Mutating a nanobody against a DUF4365 domain-containing protein

The surface this nanobody covers is a group of helices and adjoining loops, where hydrophobic side chains lie among polar and charged ones. It belongs to the target, a DUF4365 domain-containing protein from a Chloroflexota bacterium.

Target sequence: MEESPPIECTLTAADLRDRQGAWAKLLGSGLVDRDRVAGGIRLHAARGAGAALVELIDLERECCAWIQFKVTRDPIAGEVDVLLIAEGEGEEILAGMFVVG

Starting binder sequence: QVQLQESGGGLVQAGGSLRLSCTTSGFTSGIILVSWFRQAPGEEREFVGAIIRKSGNTDYADSVKGRFTISRDNAKNTFYLQMNSLKTEDTAVYYCAALLSSMAVGGENYHYWGQGTQVTVSS

Every structure and every effect on binding here comes from computation rather than experiment. Numbering runs sequentially along each chain, not by an antibody scheme. All mutations are in the binder, and each mutant is built on the baseline, the best design so far.

Q: True or false: H to R at position 111, in CDR3, strengthens binding to the target.

A: False; predicted binding gets weaker, and the baseline stays. Binder H111 rests against target M97, whereas the mutant cannot be placed reliably on the target. A long, positively charged side chain may suit this spot poorly, but there are no new contacts to confirm that.

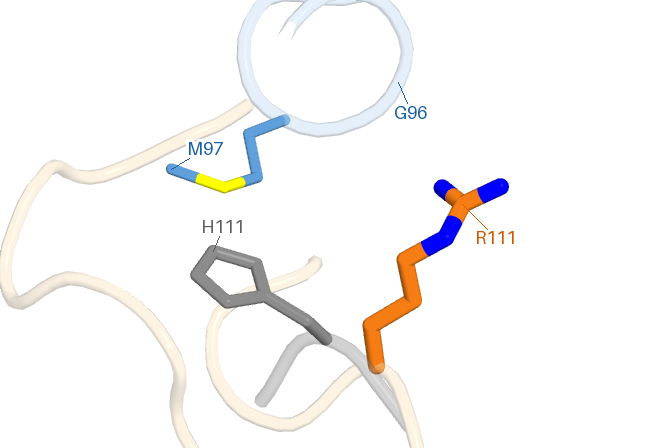
H to R at position 111, with the old side chain in gray, the new one in orange and target G96 and M97 in blue. Here and below, any dashes link polar atoms that lie close in one sampled model; some don't hold up in repeat predictions, and the text doesn't count them.

Q: If the mutant with I to L at position 32 were made, would it lose grip on the target?

A: No, its predicted grip tightens, and it becomes the baseline. In CDR1, isoleucine only grazes target L16, C63 and C64, while leucine packs against target L11. Leucine branches farther from the backbone, which may fit this hydrophobic patch better. Binder D59 also gains contact with target A14 and binder S102 a hydrogen bond to target R19, though binder V105 and N109 lose contacts.

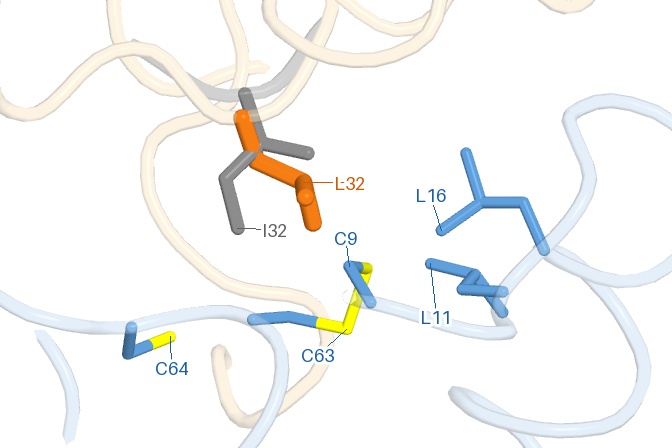
I to L at position 32, with target C9, L11, L16, C63 and C64.

Q: What do L to W at position 33, S to K at position 102 and G to Q at position 107 do to the strength of the complex?

A: They are predicted to weaken it greatly, and are dropped. In the baseline, binder L33 meets target L16, binder S102 hydrogen-bonds to target R19 and E60, and binder G107 has no lasting partner. The mutant has no dependable bound structure. Tryptophan's bulk or lysine's charge beside target R19 could be responsible.

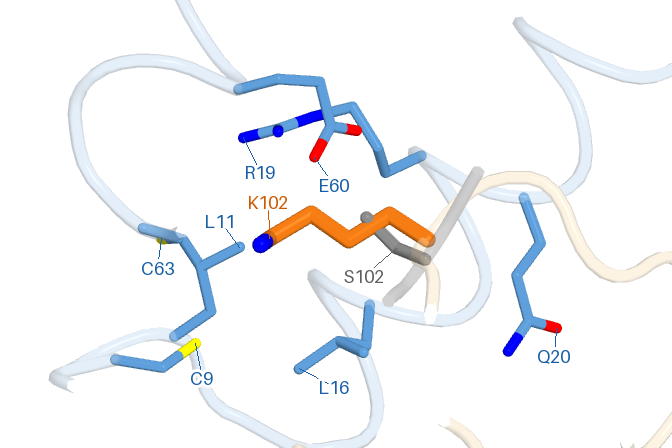
S to K at position 102, with target residues including R19, Q20 and E60.

Q: Do G to S at position 30, N to S at position 57 and H to R at position 111 add up to a gain in affinity?

A: No, they reduce predicted affinity, so the baseline holds. Binder S30 settles against target W66, which glycine only brushes. However, binder position 57 loses its packing on target T12 and its hydrogen bond to the target A13 backbone, and binder R111 gives up target M97. Arginine is a suspect, having already done harm alone.

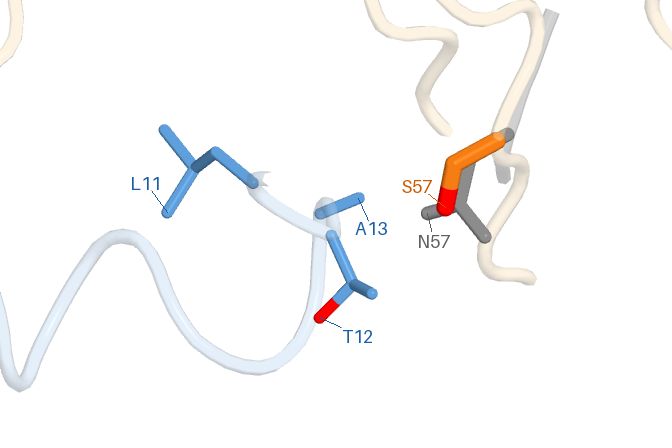
N to S at position 57, with target L11, T12 and A13.

Q: Would you expect L to N at position 33, N to H at position 57 and E to P at position 108 to help this binder engage the target?

A: No, they are predicted to hinder it, and none is kept. Binder N33 only skims target L16, binder H57 loses asparagine's hold on target T12 and A13, and position 108 remains unengaged. Binder I52 and D59 also lose packing, so a disturbed CDR2 may outweigh new backbone hydrogen bonds to target W66.

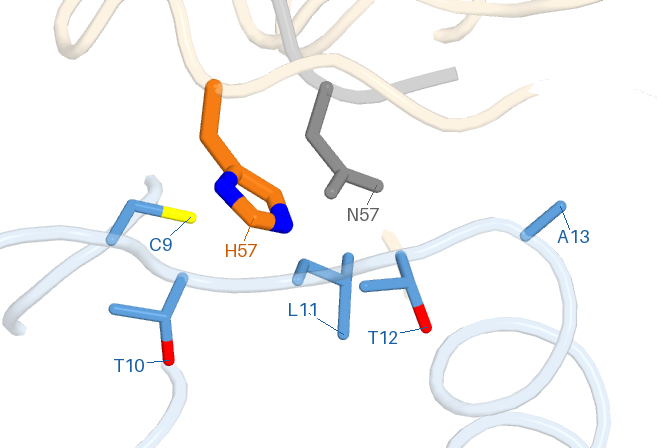
N to H at position 57, with target C9 through A13.

Q: Will S to K at position 101, V to S at position 105 and Y to M at position 112 let the binder engage more strongly?

A: No, far less strongly in the model, and the baseline is unchanged. Beforehand, binder S101 lies against target M97, binder V105 against target L27, and binder Y112 just reaches target I93. Afterward, no convincing arrangement emerges. Putting charged or polar groups against hydrophobic partners is a plausible cost, though no mutation can be singled out.

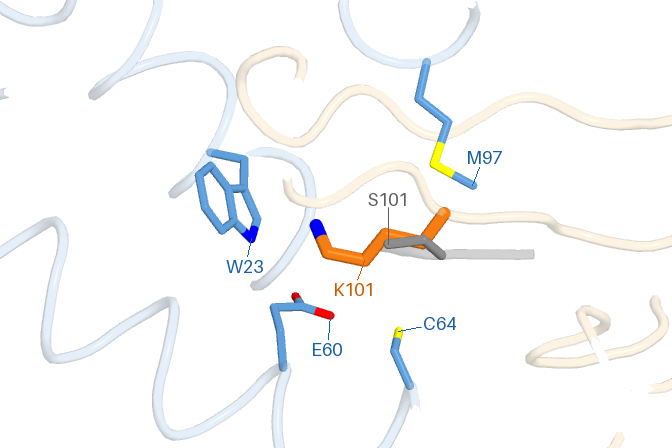
S to K at position 101, with the mutant overlaid on the baseline pose beside target W23, E60, C64 and M97.

Q: True or false: E to R at position 108 strengthens binding.

A: False; predicted binding is essentially unchanged, and E108 stays. Neither side chain at this CDR3 position holds a steady contact with the target, which probably explains why reversing the charge matters so little. Binder F27 loses contact with target G90 at no evident cost.

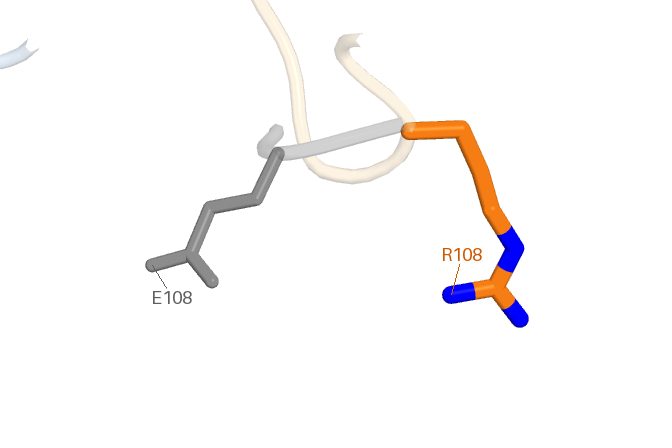
E to R at position 108, with the old binder overlaid on the new pose and no target residue near enough to draw.

Q: With F to L at position 27, I to F at position 52 and Y to L at position 110, would the binder lose grip?

A: Yes, its modelled grip loosens sharply, and the mutant is set aside. Binder L27 keeps target W66 and I93 but loses G90, binder F52 loses target A13, and binder L110 loses a faint touch on target L16. Binder L33 also leaves target L16, and binder N57 lets go of target T12 and A13. The ring at 52 may crowd CDR2, though this mutant does not isolate it.

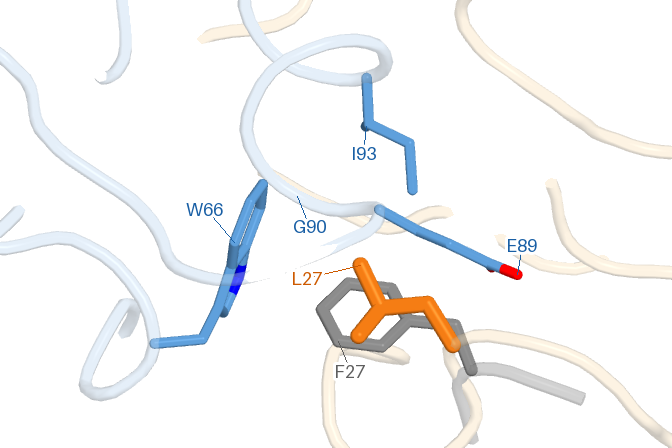
F to L at position 27, with target W66, E89, G90 and I93.

Q: What do L to F at position 32, A to D at position 50 and S to F at position 101 do to the complex?

A: They weaken it severely in the prediction, and are discarded. In the baseline, binder L32 and S101 pack against target L11 and M97 respectively, while binder A50 grazes target A13. The mutant yields no trustworthy placement, so crowding by the rings or burial of aspartate's charge remain guesses.

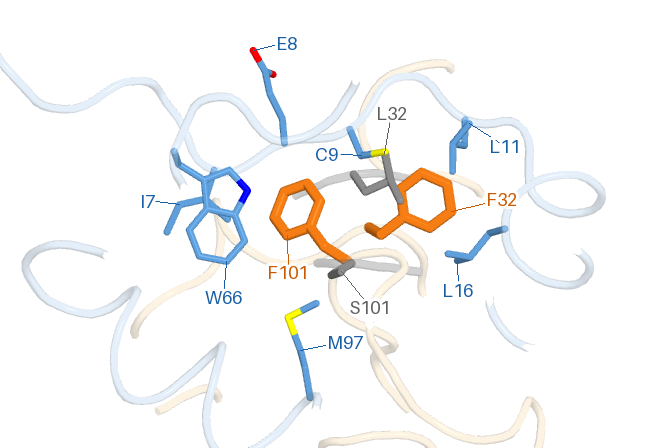
S to F at position 101 and L to F at position 32, with target residues including L11, L16, W66 and M97.

Q: Is S to N at position 55, with N to S at position 57 and H to Y at position 111, a gain-of-affinity combination?

A: Yes, predicted affinity improves, and all three enter the baseline. Binder position 55, previously unengaged, now hydrogen-bonds to the backbone of target C9 and L11. Asparagine's amide suits an exposed loop backbone and may contribute, though it is not tested alone. Binder S57 this time preserves the contacts with target T12 and A13. Binder Y111 trades target M97 for a light touch on L16, and binder S102 loses its hydrogen bond to target R19.

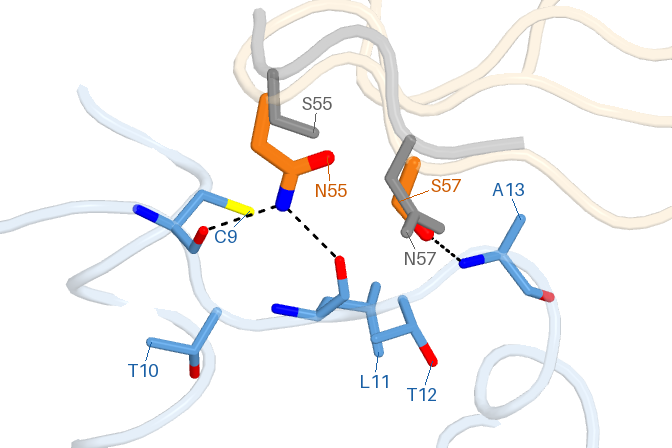
N to S at position 57 and S to N at position 55, with target C9 through A13.

Q: Would you expect L to F at position 99 to help the binder engage the target?

A: No, it is predicted to hinder engagement badly, so L99 remains. This CDR3 leucine packs against target L16, whereas phenylalanine meets target Q20 instead. Exchanging a hydrophobic partner for a polar one is probably a poor trade.

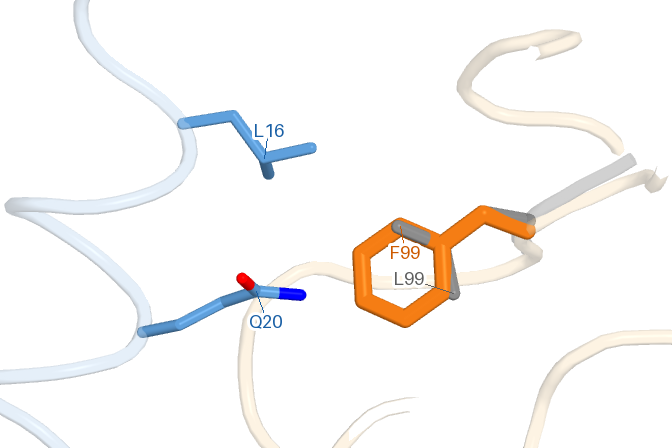
L to F at position 99, with target L16 and Q20.

Q: Will L to A at position 33, A to G at position 104 and N to G at position 109 let the binder engage more strongly?

A: Yes, more strongly by prediction, and this mutant becomes the baseline. Binder A33 and G104 give up firm packing on target L16 and M97 respectively, while binder G109 gains a slight touch on target Q20. Meanwhile, binder V105 leaves target W23 and gains R34 and V99. Smaller residues and glycine's flexibility may let CDR3 settle differently, but the credit belongs to the set.

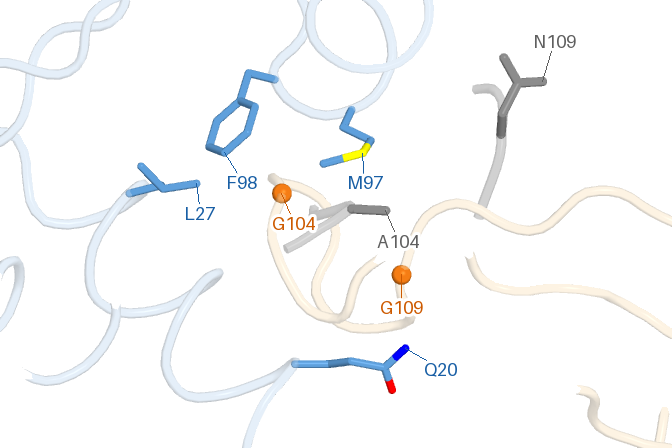
A to G at position 104 and N to G at position 109, with target Q20, L27, M97 and F98.

Q: True or false: I to F at position 52, on its own, strengthens binding.

A: False; computed binding gets much weaker, and I52 is retained. Both side chains pack against target L11, T12 and A13, but the neighbors suffer. Binder S57 loses target T12 and its hydrogen bond to A13, and binder D59 loses target A14. Position 57 loses its hold in both F52 mutants, suggesting that the ring displaces this part of CDR2.

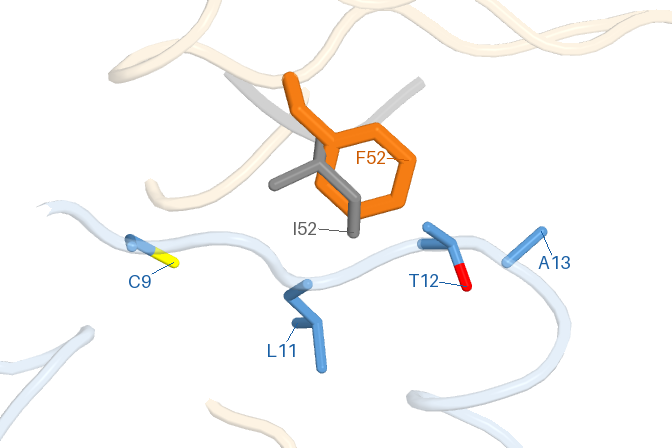
I to F at position 52, with target C9, L11, T12 and A13.

Q: If A to F at position 50 were introduced, would the binder lose grip?

A: Yes, its predicted grip loosens greatly, so alanine stays. Alanine scarcely reaches target A13, while phenylalanine presses on both A13 and L16. Yet binder D59 loses target A14 and binder V105 loses target L27. The ring may act as a wedge, adding local contact at the expense of overall fit.

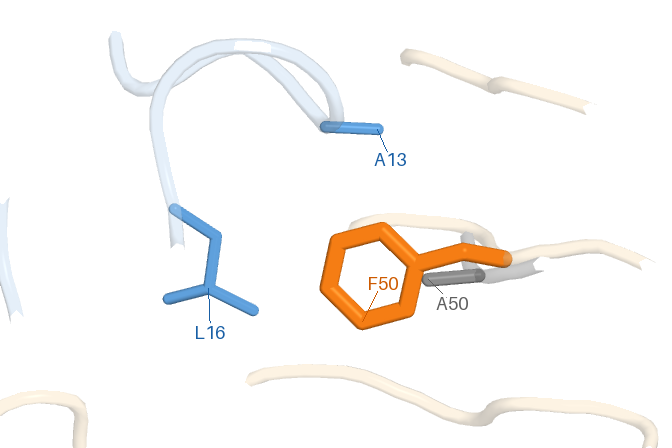
A to F at position 50, with target A13 and L16.

Q: What do L to F at position 32, G to L at position 107 and G to K at position 109 do to the strength of the complex?

A: They greatly weaken the modelled complex, and none is carried forward. Binder F32 keeps target L11 and C63 and adds L16, but binder positions 107 and 109 lose their glancing contacts around target Q20. Binder I52, K54 and S102 lose packing on target L11, C9 and R19 respectively. Added bulk may shift the loops, though which mutation matters is unresolved.

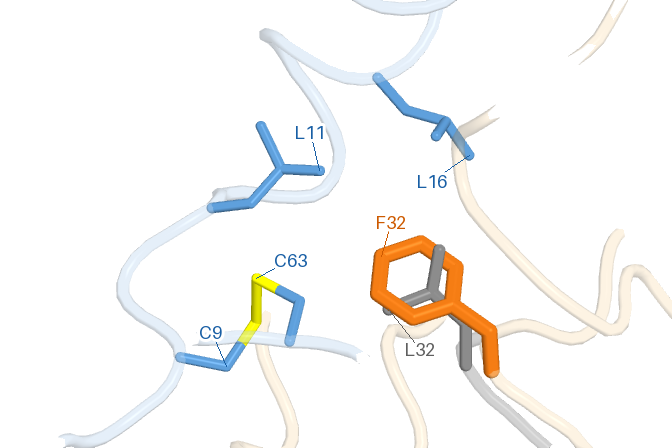
L to F at position 32, with target C9, L11, L16 and C63.

Q: Do G to S at position 30, S to N at position 57 and M to F at position 103 bring a gain in affinity?

A: No, computed affinity falls, and the baseline stands. Binder S30 again packs against target W66, and binder N57 keeps serine's contacts. Binder F103 retains most of methionine's partners but loses target F69, while binder V105 loses target L27 and R34. Flexible methionine may fit this pocket better than a rigid ring, although the mutation is not isolated.

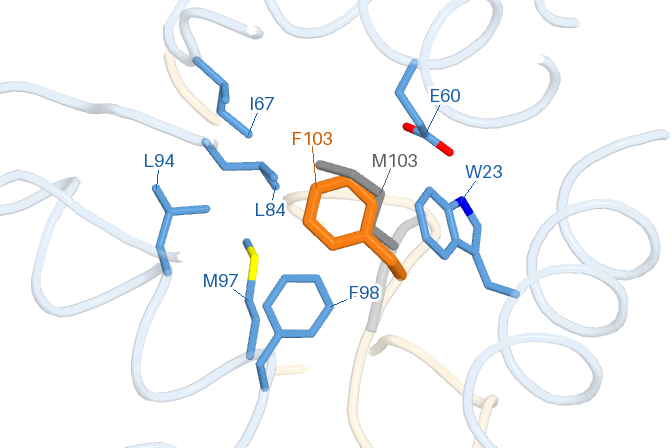
M to F at position 103, with target residues including W23, E60, L84, M97 and F98.

Q: Would you expect F to W at position 27 to help the binder engage the target?

A: No, it is predicted to hinder engagement, and F27 stays. Both CDR1 rings lie against target W66 and I93, but tryptophan packs on target G90 in place of E89. That modest change does not clearly explain the loss.

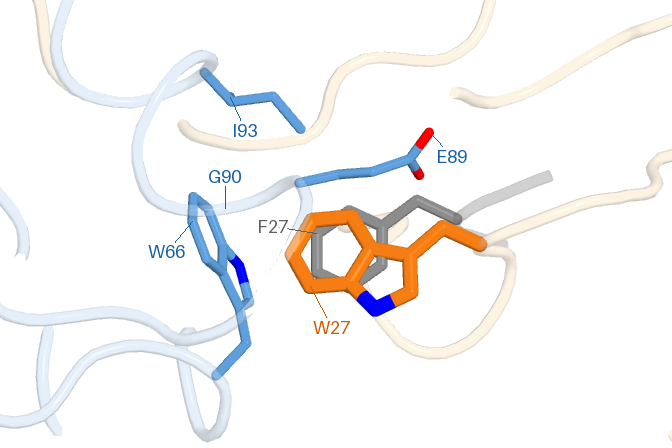
F to W at position 27, with target W66, E89, G90 and I93.

The best design overall is the last baseline, predicted to bind far better than the start. It carries I to L at position 32, L to A at 33, S to N at 55, N to S at 57, A to G at 104, N to G at 109 and H to Y at 111.

Final binder sequence: QVQLQESGGGLVQAGGSLRLSCTTSGFTSGILAVSWFRQAPGEEREFVGAIIRKNGSTDYADSVKGRFTISRDNAKNTFYLQMNSLKTEDTAVYYCAALLSSMGVGGEGYYYWGQGTQVTVSS

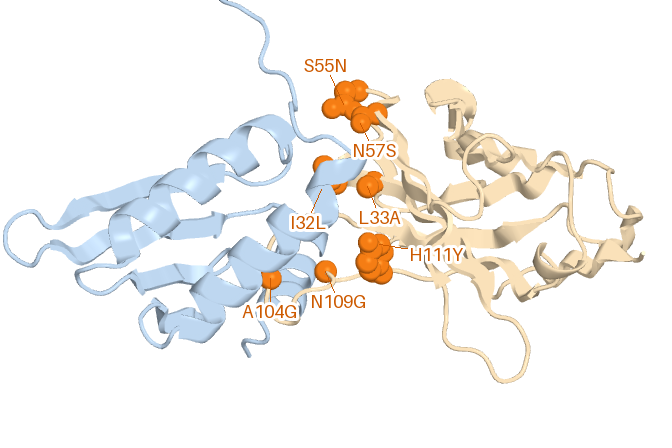
The whole final complex, with the target in pale blue, the binder in pale orange and side chains that differ from the start as orange spheres.

For the target stretch from C9 to L16, the predictions favor medium-sized aliphatic side chains at binder positions 32, 52 and 99. Beside them, they favor compact polar residues, binder N55 and S57, that hydrogen-bond to the target backbone. Elsewhere, binder F27 covers target W66 and I93, binder S102 hydrogen-bonds to target E60, and flexible binder M103 reaches among target W23, F69, L84, M97 and F98. Binder V105 adds packing on target L27, R34 and V99, and small residues at binder positions 33, 104 and 109 are favored as a group.

The predictions argue against phenylalanine at binder positions 50, 52 and 99, tryptophan at 27 and arginine at 111, each unfavorable alone. Bulky or charged replacements at 32, 101, 102 and 107 are also suspect, though seen only in combinations. On this surface, a side chain that preserves its neighbors' fit tends to fare better than a larger one that touches more.